Q: The target is 2-C-methyl-D-erythritol 4-phosphate cytidylyltransferase from Amycolatopsis: MTKIAALVISDTEGPDILVRVHGEPLLAHTLRGLFEAGCVDRVVVAASARGLEACSEIVGKIPGARQRCRVLPCGADRAESIRLALDALDSFDAGGAPHDAILVHDAARPFVPPVTVRAVVDAVLRGAEAAAPVLPVTDTVKLVDGEGVVVTTEDRSRLRTVQTPFGFTESVLRDAGERGLDPLADPPATVRTVAGHPHAIRLATPFDLAVAEALLLEERA

The starting binder is a nanobody, numbered sequentially along its chain: EVQLVESGGGLVQAGGSLRLSCAASGFDFIGRFMTWYRQAPGKEREWVAAILNSRSTVYADSVKGRFTISRDNSKNTVYLQMNSLKPEDTAVYYCNVEDNDDDDSAYIYWGQGTQVTVSS

This is the structural model for those sequences.
């Protein structure tokens, strides 16, 4: 039997995951989306200290989430948050069996489709040490130097924007955690790409929230 | 039933030290993050520190380097050692825990709190 966990990370410098879309906090949408994928057994949420109590209350009110989720304070950076979340996962999951994959997901991407989550998990289960959803780059990209002067134009056909969840084998993720490395910024292994999705955007601004509200109304119709 | 009882508060001069205790019962203590919060008069409750085990501790910036959280699993007790106390540390200190073992009970449990007063 496969065993999949997800670490949902809130950035201390990132958007407020307590803001609401369609009357529900972003965190609630994020957790529901992960559970709707049907393959995630356990979730650990690393939340900012300022919102920690509110995040715990949100989890406590989601049907079926109490037994599957733990909430803890995030670290000083994403690497520390991942290490803390892995420790919490160990104590939370009394079964003791190793995980076949562990996802690392940005809490501010609440609308990742279930198919994208499953594609990342599948890539890891089929042998990838790391996998991530990506989208093509559609705008021109320039390389600049340390003075902000344009040096060259990059070939965008070979570039991708990266979304979450990232998927990892447990050993790869735990090694990064023990070394204090951020595996999303500097993946310690070759990353297999899967198709990302336009709805899996990071909701950081009021404009992002307005777009998400409009798209969700269309989907529910 | 989950119960959390804080003790060890009191009046202390600035620069002094106190050690708070939180005795816990009614849940599986091992494997839970135990958390300290504080609430100063007229302010919202703020997070102070949390512990899962000796290598998984987190502190608010305002107390880092001065406060040490620890736990004794044999006594189901969490401690907060507070050194170099400042008047700004004056607050009621609470411990809490999330209990996700039972859908019929509260998810978050709080103690009654213990008063810490730091005089200048």
């Amino acid at each position: 039997m496969t065993k999949i966990a997800a670490l949902v990370i809130s950035d201390t410098e990132g958007p407020d995951i307590l803001v609401r879309v369609h009357g529900e906090p972003l965190l609630a949408h994020t957790l529901r989306g992960l559970f709707e994928a049907g393959c995630v057994d356990r979730v650990v949420v690393a939340a900012s200290a300022r919102g920690l109590e509110a995040c715990s209350e949100i989890v406590g009110k989601i049907p079926g989430a109490r037994q599957r989720c733990r909430v803890l304070p995030c670290g000083a950076d994403r690497a520390e948050s991942i290490r803390l979340a892995l420790d919490a996962l160990d104590s939370f999951d009394a079964g003791g069996a190793p995980h076949d994959a562990i996802l690392v997901h940005d809490a501010a991407r609440p609308f990742v489709p279930p198919v994208t989550v499953r594609a990342v998990v599948d890539a890891v289960l089929r042998g990838a040490e790391a996998a991530a959803p990506v989208l093509p780059v559609t705008d021109t990209v320039k390389l600049v130097d340390g003075e902000g002067v344009v040096v060259t134009t990059e070939d965008r056909s070979r570039l991708r924007t990266v979304q979450t969840p990232f998927g990892f084998t447990e050993s790869v993720l735990r090694d990064a955690g023990e070394r204090g490395l951020d595996p999303l910024a500097d993946p310690p292994a070759t990353v297999r790409t899967v198709a990302g999705h336009p709805h899996a955007i990071r909701l950081a601004t009021p404009f992002d929230l307005a777009v998400a509200e409009a798209l969700l109304l269309e989907e529910r119709a | 039933e989950v119960q959390l009882v804080e003790s060890g508060g009191g009046l202390v001069q600035a620069g002094g030290s106190l050690r708070l205790s939180c005795a816990a019962s009614g849940f599986d203590f091992i494997g839970r993050f135990m958390t300290w919060y504080r609430q100063a008069p007229g302010k919202e409750r703020e997070w102070v520190a949390a512990i899962l085990n000796s290598r998984s501790t987190v502190y608010a910036d305002s107390v880092k380097g001065r406060f040490t959280i620890s736990r004794d699993n044999s006594k189901n007790t969490v401690y907060l050692q507070m050194n170099s106390l400042k008047p700004e540390d004056t607050a009621v200190y609470y411990c809490n825990v999330e209990d996700n073992d039972d859908d019929d009970s509260a998810y978050i449990y709080w103690g009654q709190g213990t008063q810490v007063t730091v005089s200048s």

How does it sit?

A: All structures and outcomes here are computed predictions, not laboratory measurements. The nanobody's F33, W47, A50 and V58 cover a hydrophobic patch around target L72, P73 and L84. CDR2 meets the helix bearing target D87, while CDR3 lies against target S56, E57, G60 and R66. Framework R45 forms a salt bridge with target E53.

Q: Which direction does binding move with I108N?

A: Nowhere; predicted binding stays about flat, so the parent sequence stands. In CDR3, isoleucine rests against target S56 and E57, whereas asparagine only grazes them. New backbone hydrogen bonds from binder D99 and A106 to target R66 may offset that loss.

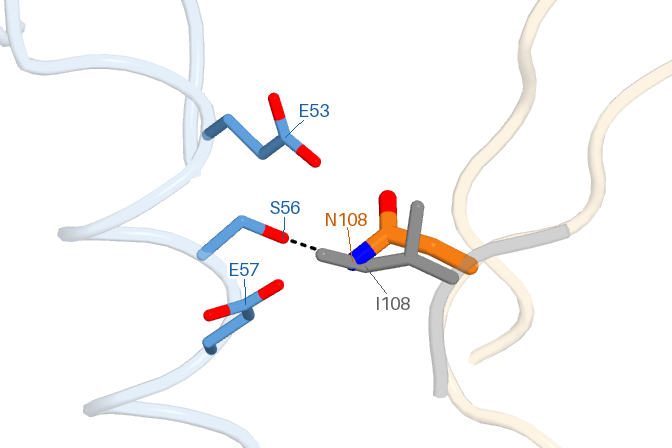
I108N beside target E53, S56 and E57, with the old side chain gray, the new one orange and target residues blue. These views use one predicted model apiece and draw its polar contacts as dashes; some don't hold up in repeat predictions, and the text doesn't count them.

Q: How does D99S alter the way the binder recognises the target?

A: Predicted recognition improves, and D99S enters the parent sequence. This CDR3 aspartate has no stable contact, but serine touches and hydrogen-bonds to target R66. The backbones of binder D101 and A106 also engage that arginine, while binder N100 lets go. A small hydroxyl side chain may help the loop settle around it.

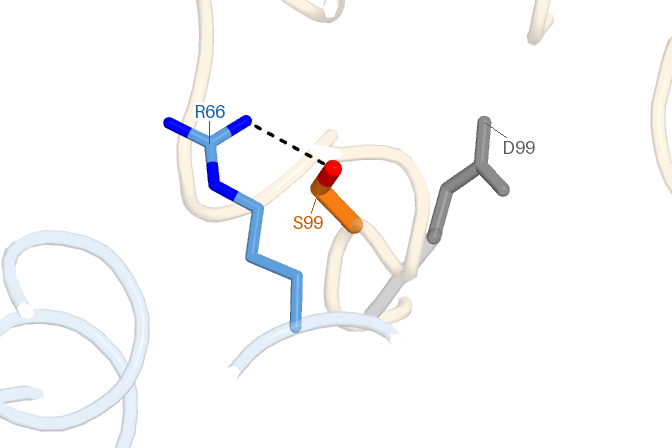
D99S with target R66.

Q: How does F33L/D104W look for binding?

A: Very poor; predicted binding deteriorates sharply, and both are dropped. In CDR1, phenylalanine spans target L72 and P73, but leucine reaches only L72. In CDR3, tryptophan loses the backbone hydrogen bond that D104 makes to target R66. Either loss could be responsible.

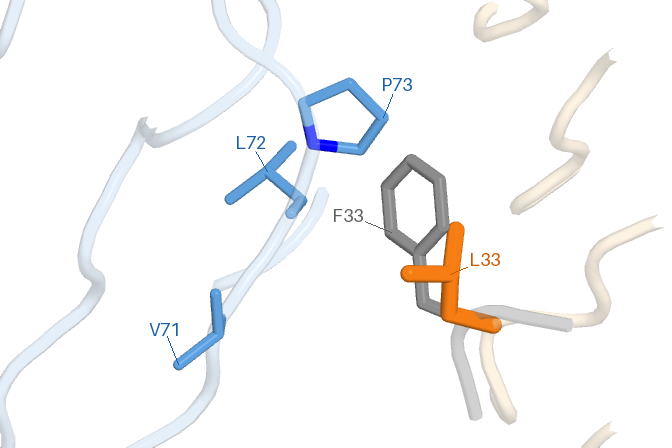
F33L with target V71, L72 and P73.

Q: Where does binding go with F33M/E98Q/D103E?

A: Far upward in the prediction, and all three join the parent sequence. Methionine still covers target L72 and P73. In CDR3, glutamine keeps glutamate's hydrogen bonds to target S56 and the V71 backbone, and position 103 has no lasting contact either way. Binder Y37 and S54 gain contact with target E53 and D87, respectively. A flexible methionine or the removal of charge at 98 might improve the fit, but no mutation can be credited alone.

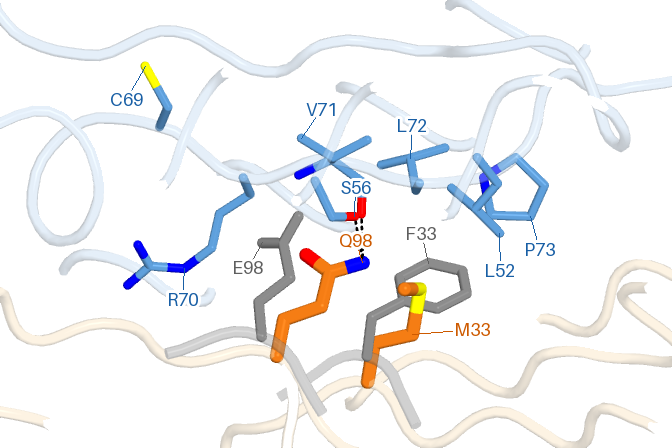
E98Q and F33M among target L52, S56, C69, R70, V71, L72 and P73.

Q: What does N100D do to recognition?

A: Predicted recognition is essentially unchanged, so the parent sequence keeps asparagine. Both side chains merely brush target R66 and Q67 from CDR3, and the added charge finds no salt bridge.

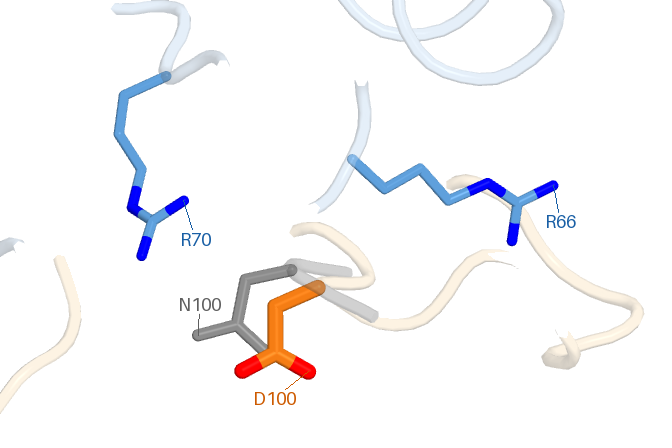
N100D near target R66 and R70.

Q: How does V58L look?

A: Poor; predicted binding deteriorates, and valine stays. Both residues sit in CDR2 against target P73 and L84, so the contacts offer no explanation. The spot may be too snug for a larger side chain.

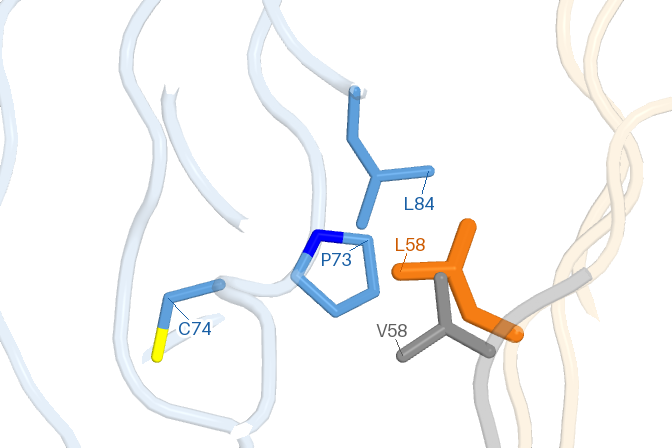
V58L with target P73, C74 and L84.

Q: Which way does N53D/S56A/D102Y move binding?

A: Steeply downward in the model, so none is kept. In CDR2, position 53 still touches target S91, but alanine cannot make binder S56's hydrogen bond to target D87. In CDR3, tyrosine trades a hydrogen bond to the target's G64 backbone for contact with Q67, and binder S99 loses its bond to target R66. The lost polar contacts plausibly add up.

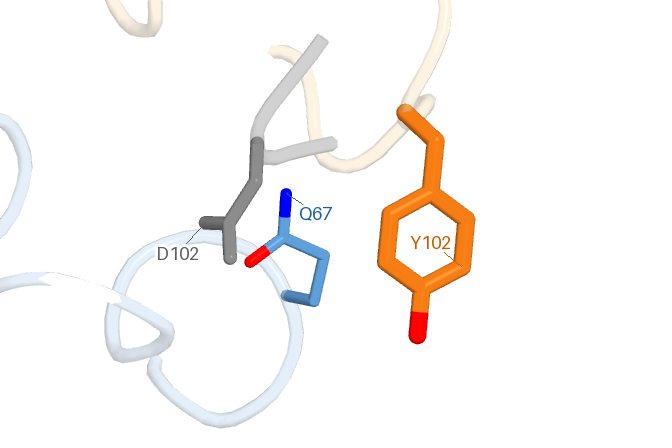
D102Y near target Q67, with the old binder laid onto the new pose.

Q: How does N53A/N100D alter recognition?

A: Predicted recognition improves, and both enter the parent sequence. Alanine retains only faint contact with target S91, and D100 remains peripheral, while binder S99 now rests against target R66. Since N100D alone makes no difference on the same parent sequence, the gain points to N53A, alone or in combination. The contacts do not clearly show why.

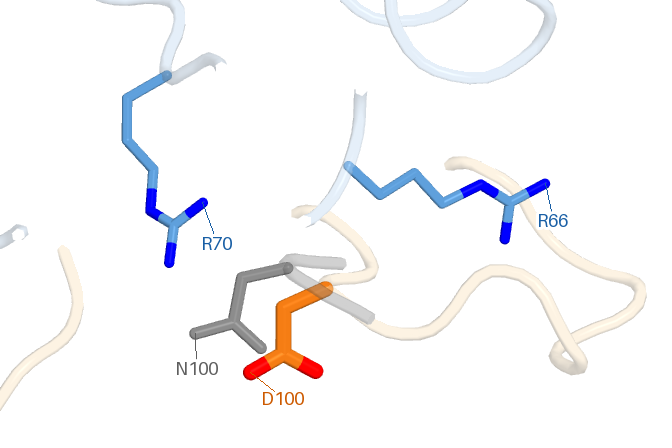
N100D beside target R66 and R70.

Q: How does S54R/S56L look for binding?

A: Poor; predicted binding weakens, and the serines stay. Both hydrogen-bond from CDR2 to target D87. Arginine substitutes a salt bridge, and leucine leans on target L84 and D87 without a hydrogen bond. That carboxylate may be better served by small hydroxyl groups than by bulkier neighbours.

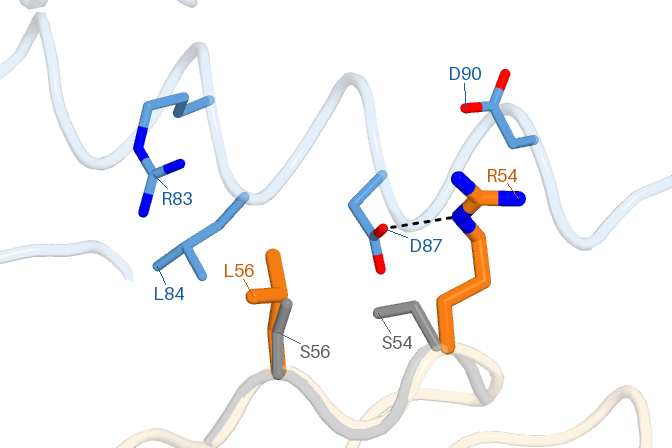
S56L and S54R with target R83, L84, D87 and D90.

Q: Which direction does binding take with L52A/Y107N/I108D?

A: Predicted binding falls a long way, and the parent sequence stands. Binder L52 normally lies against target D87 and A88, Y107 against G60, K61 and R66, and I108 against S56 and E57. The variant has no reliable placement, so its contacts are unknown. Removing so much nonpolar surface from CDR2 and CDR3 together is a likely cause.

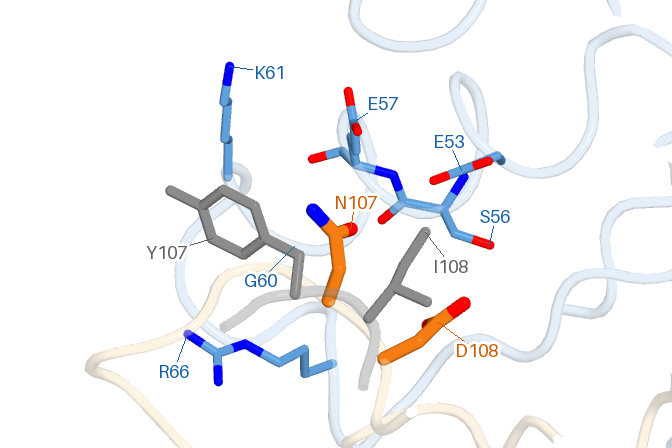
Y107N and I108D with target E53, S56, E57, G60, K61 and R66.

Q: How does L52P/V58Y/Y107F affect recognition?

A: Predicted recognition worsens greatly, and all are discarded. Proline loses leucine's hold on target D87 and A88. Tyrosine at 58 hydrogen-bonds to target D87 but leaves target P73, as does binder M33. Phenylalanine preserves Y107's contacts, so suspicion falls mainly on the CDR2 mutations.

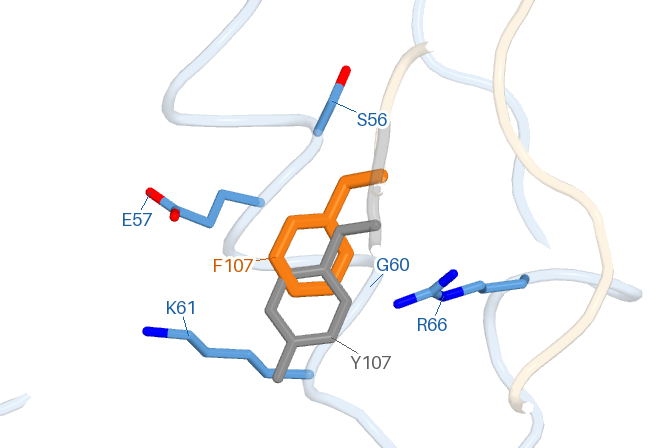
Y107F with target S56, E57, G60, K61 and R66.

Q: And how does S54T/D102Y look?

A: Very poor; predicted binding drops sharply, and neither is adopted. Threonine loses serine's hydrogen bond to target D87, and tyrosine again abandons the target's G64 backbone for Q67. Both rounds containing D102Y fare badly, but each also removes a bond to target D87, so the causes cannot be separated.

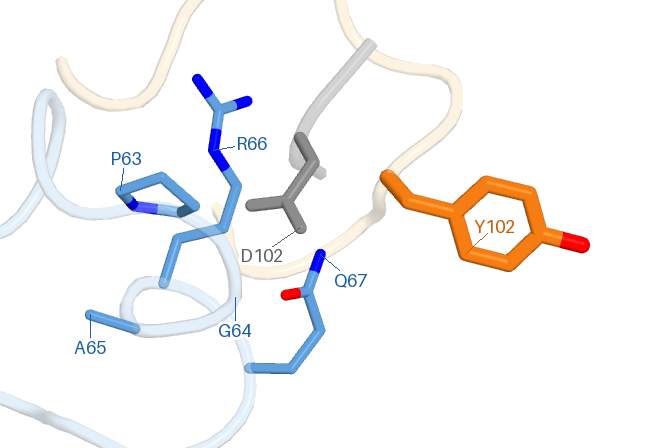
D102Y beside target P63, G64, A65, R66 and Q67.

Q: Where does L52I/S99A/D102L take binding?

A: Downward, by prediction, leaving the parent sequence in place. Isoleucine keeps leucine's contacts and adds target L72 and L84. However, A99 and L102 lack the polar groups that bond to target R66 and the G64 backbone, and binder D101 also releases R66. The CDR3 losses seem to outweigh any benefit of the extra packing.

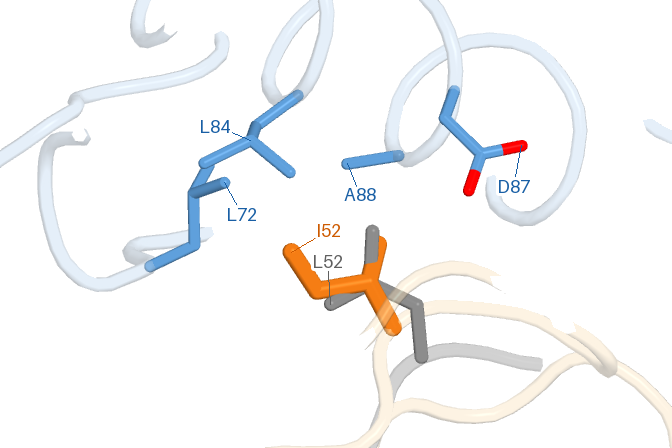
L52I among target L72, L84, D87 and A88.

Q: How does L52R/S99L/Y107Q change recognition?

A: Predicted recognition becomes far worse, and none carries forward. No dependable binding arrangement emerges, so explanations are tentative. The mutations put a charge where leucine meets target D87 and A88, and remove both the hydroxyl and the aromatic ring that engage target R66.

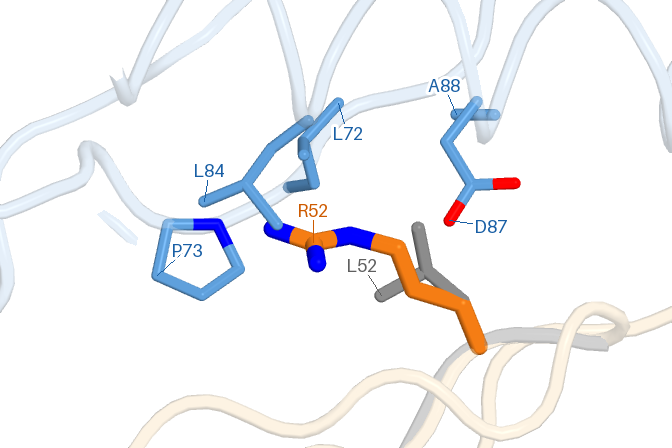
L52R with target L72, P73, L84, D87 and A88, the variant laid onto the earlier design's pose.

Q: Which design is best overall?

A: The one carrying F33M/N53A/E98Q/D99S/N100D/D103E. It has a confidently modelled interface and is predicted to bind far better than the start: EVQLVESGGGLVQAGGSLRLSCAASGFDFIGRMMTWYRQAPGKEREWVAAILASRSTVYADSVKGRFTISRDNSKNTVYLQMNSLKPEDTAVYYCNVQSDDDEDSAYIYWGQGTQVTVSS

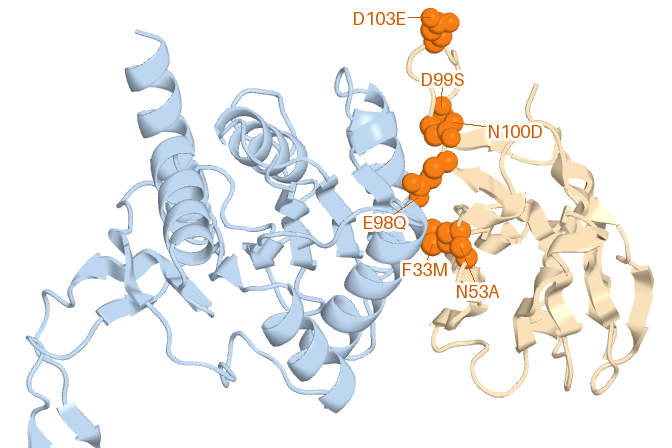
The final complex, with the target pale blue, the binder pale orange and side chains differing from the start as orange spheres.

Q: What does this target want from a binder?

A: The predictions favor hydrophobic cover over target L72, P73 and L84, supplied by binder M33, W47, A50 and a compact V58, with binder L52 against target A88. They favor small hydroxyls at binder 54 and 56 for target D87, and alanine at 53. In CDR3, the preferred arrangement has Q98 bonding to target S56 and V71, D102 to the target's G64 backbone, and S99, an aromatic residue at 107 and the loop backbone surrounding target R66. Framework Y37, R45 and W110 meet target E53.

Binder positions 100 and 108 each tolerate the polar swap tested alone. The predictions argue against enlarging binder 58 and, less certainly because the mutations come in groups, against bulk at 54 and 56, stripping nonpolar surface from 52 and 107, or giving up the hydrogen bonds at 99 and 102.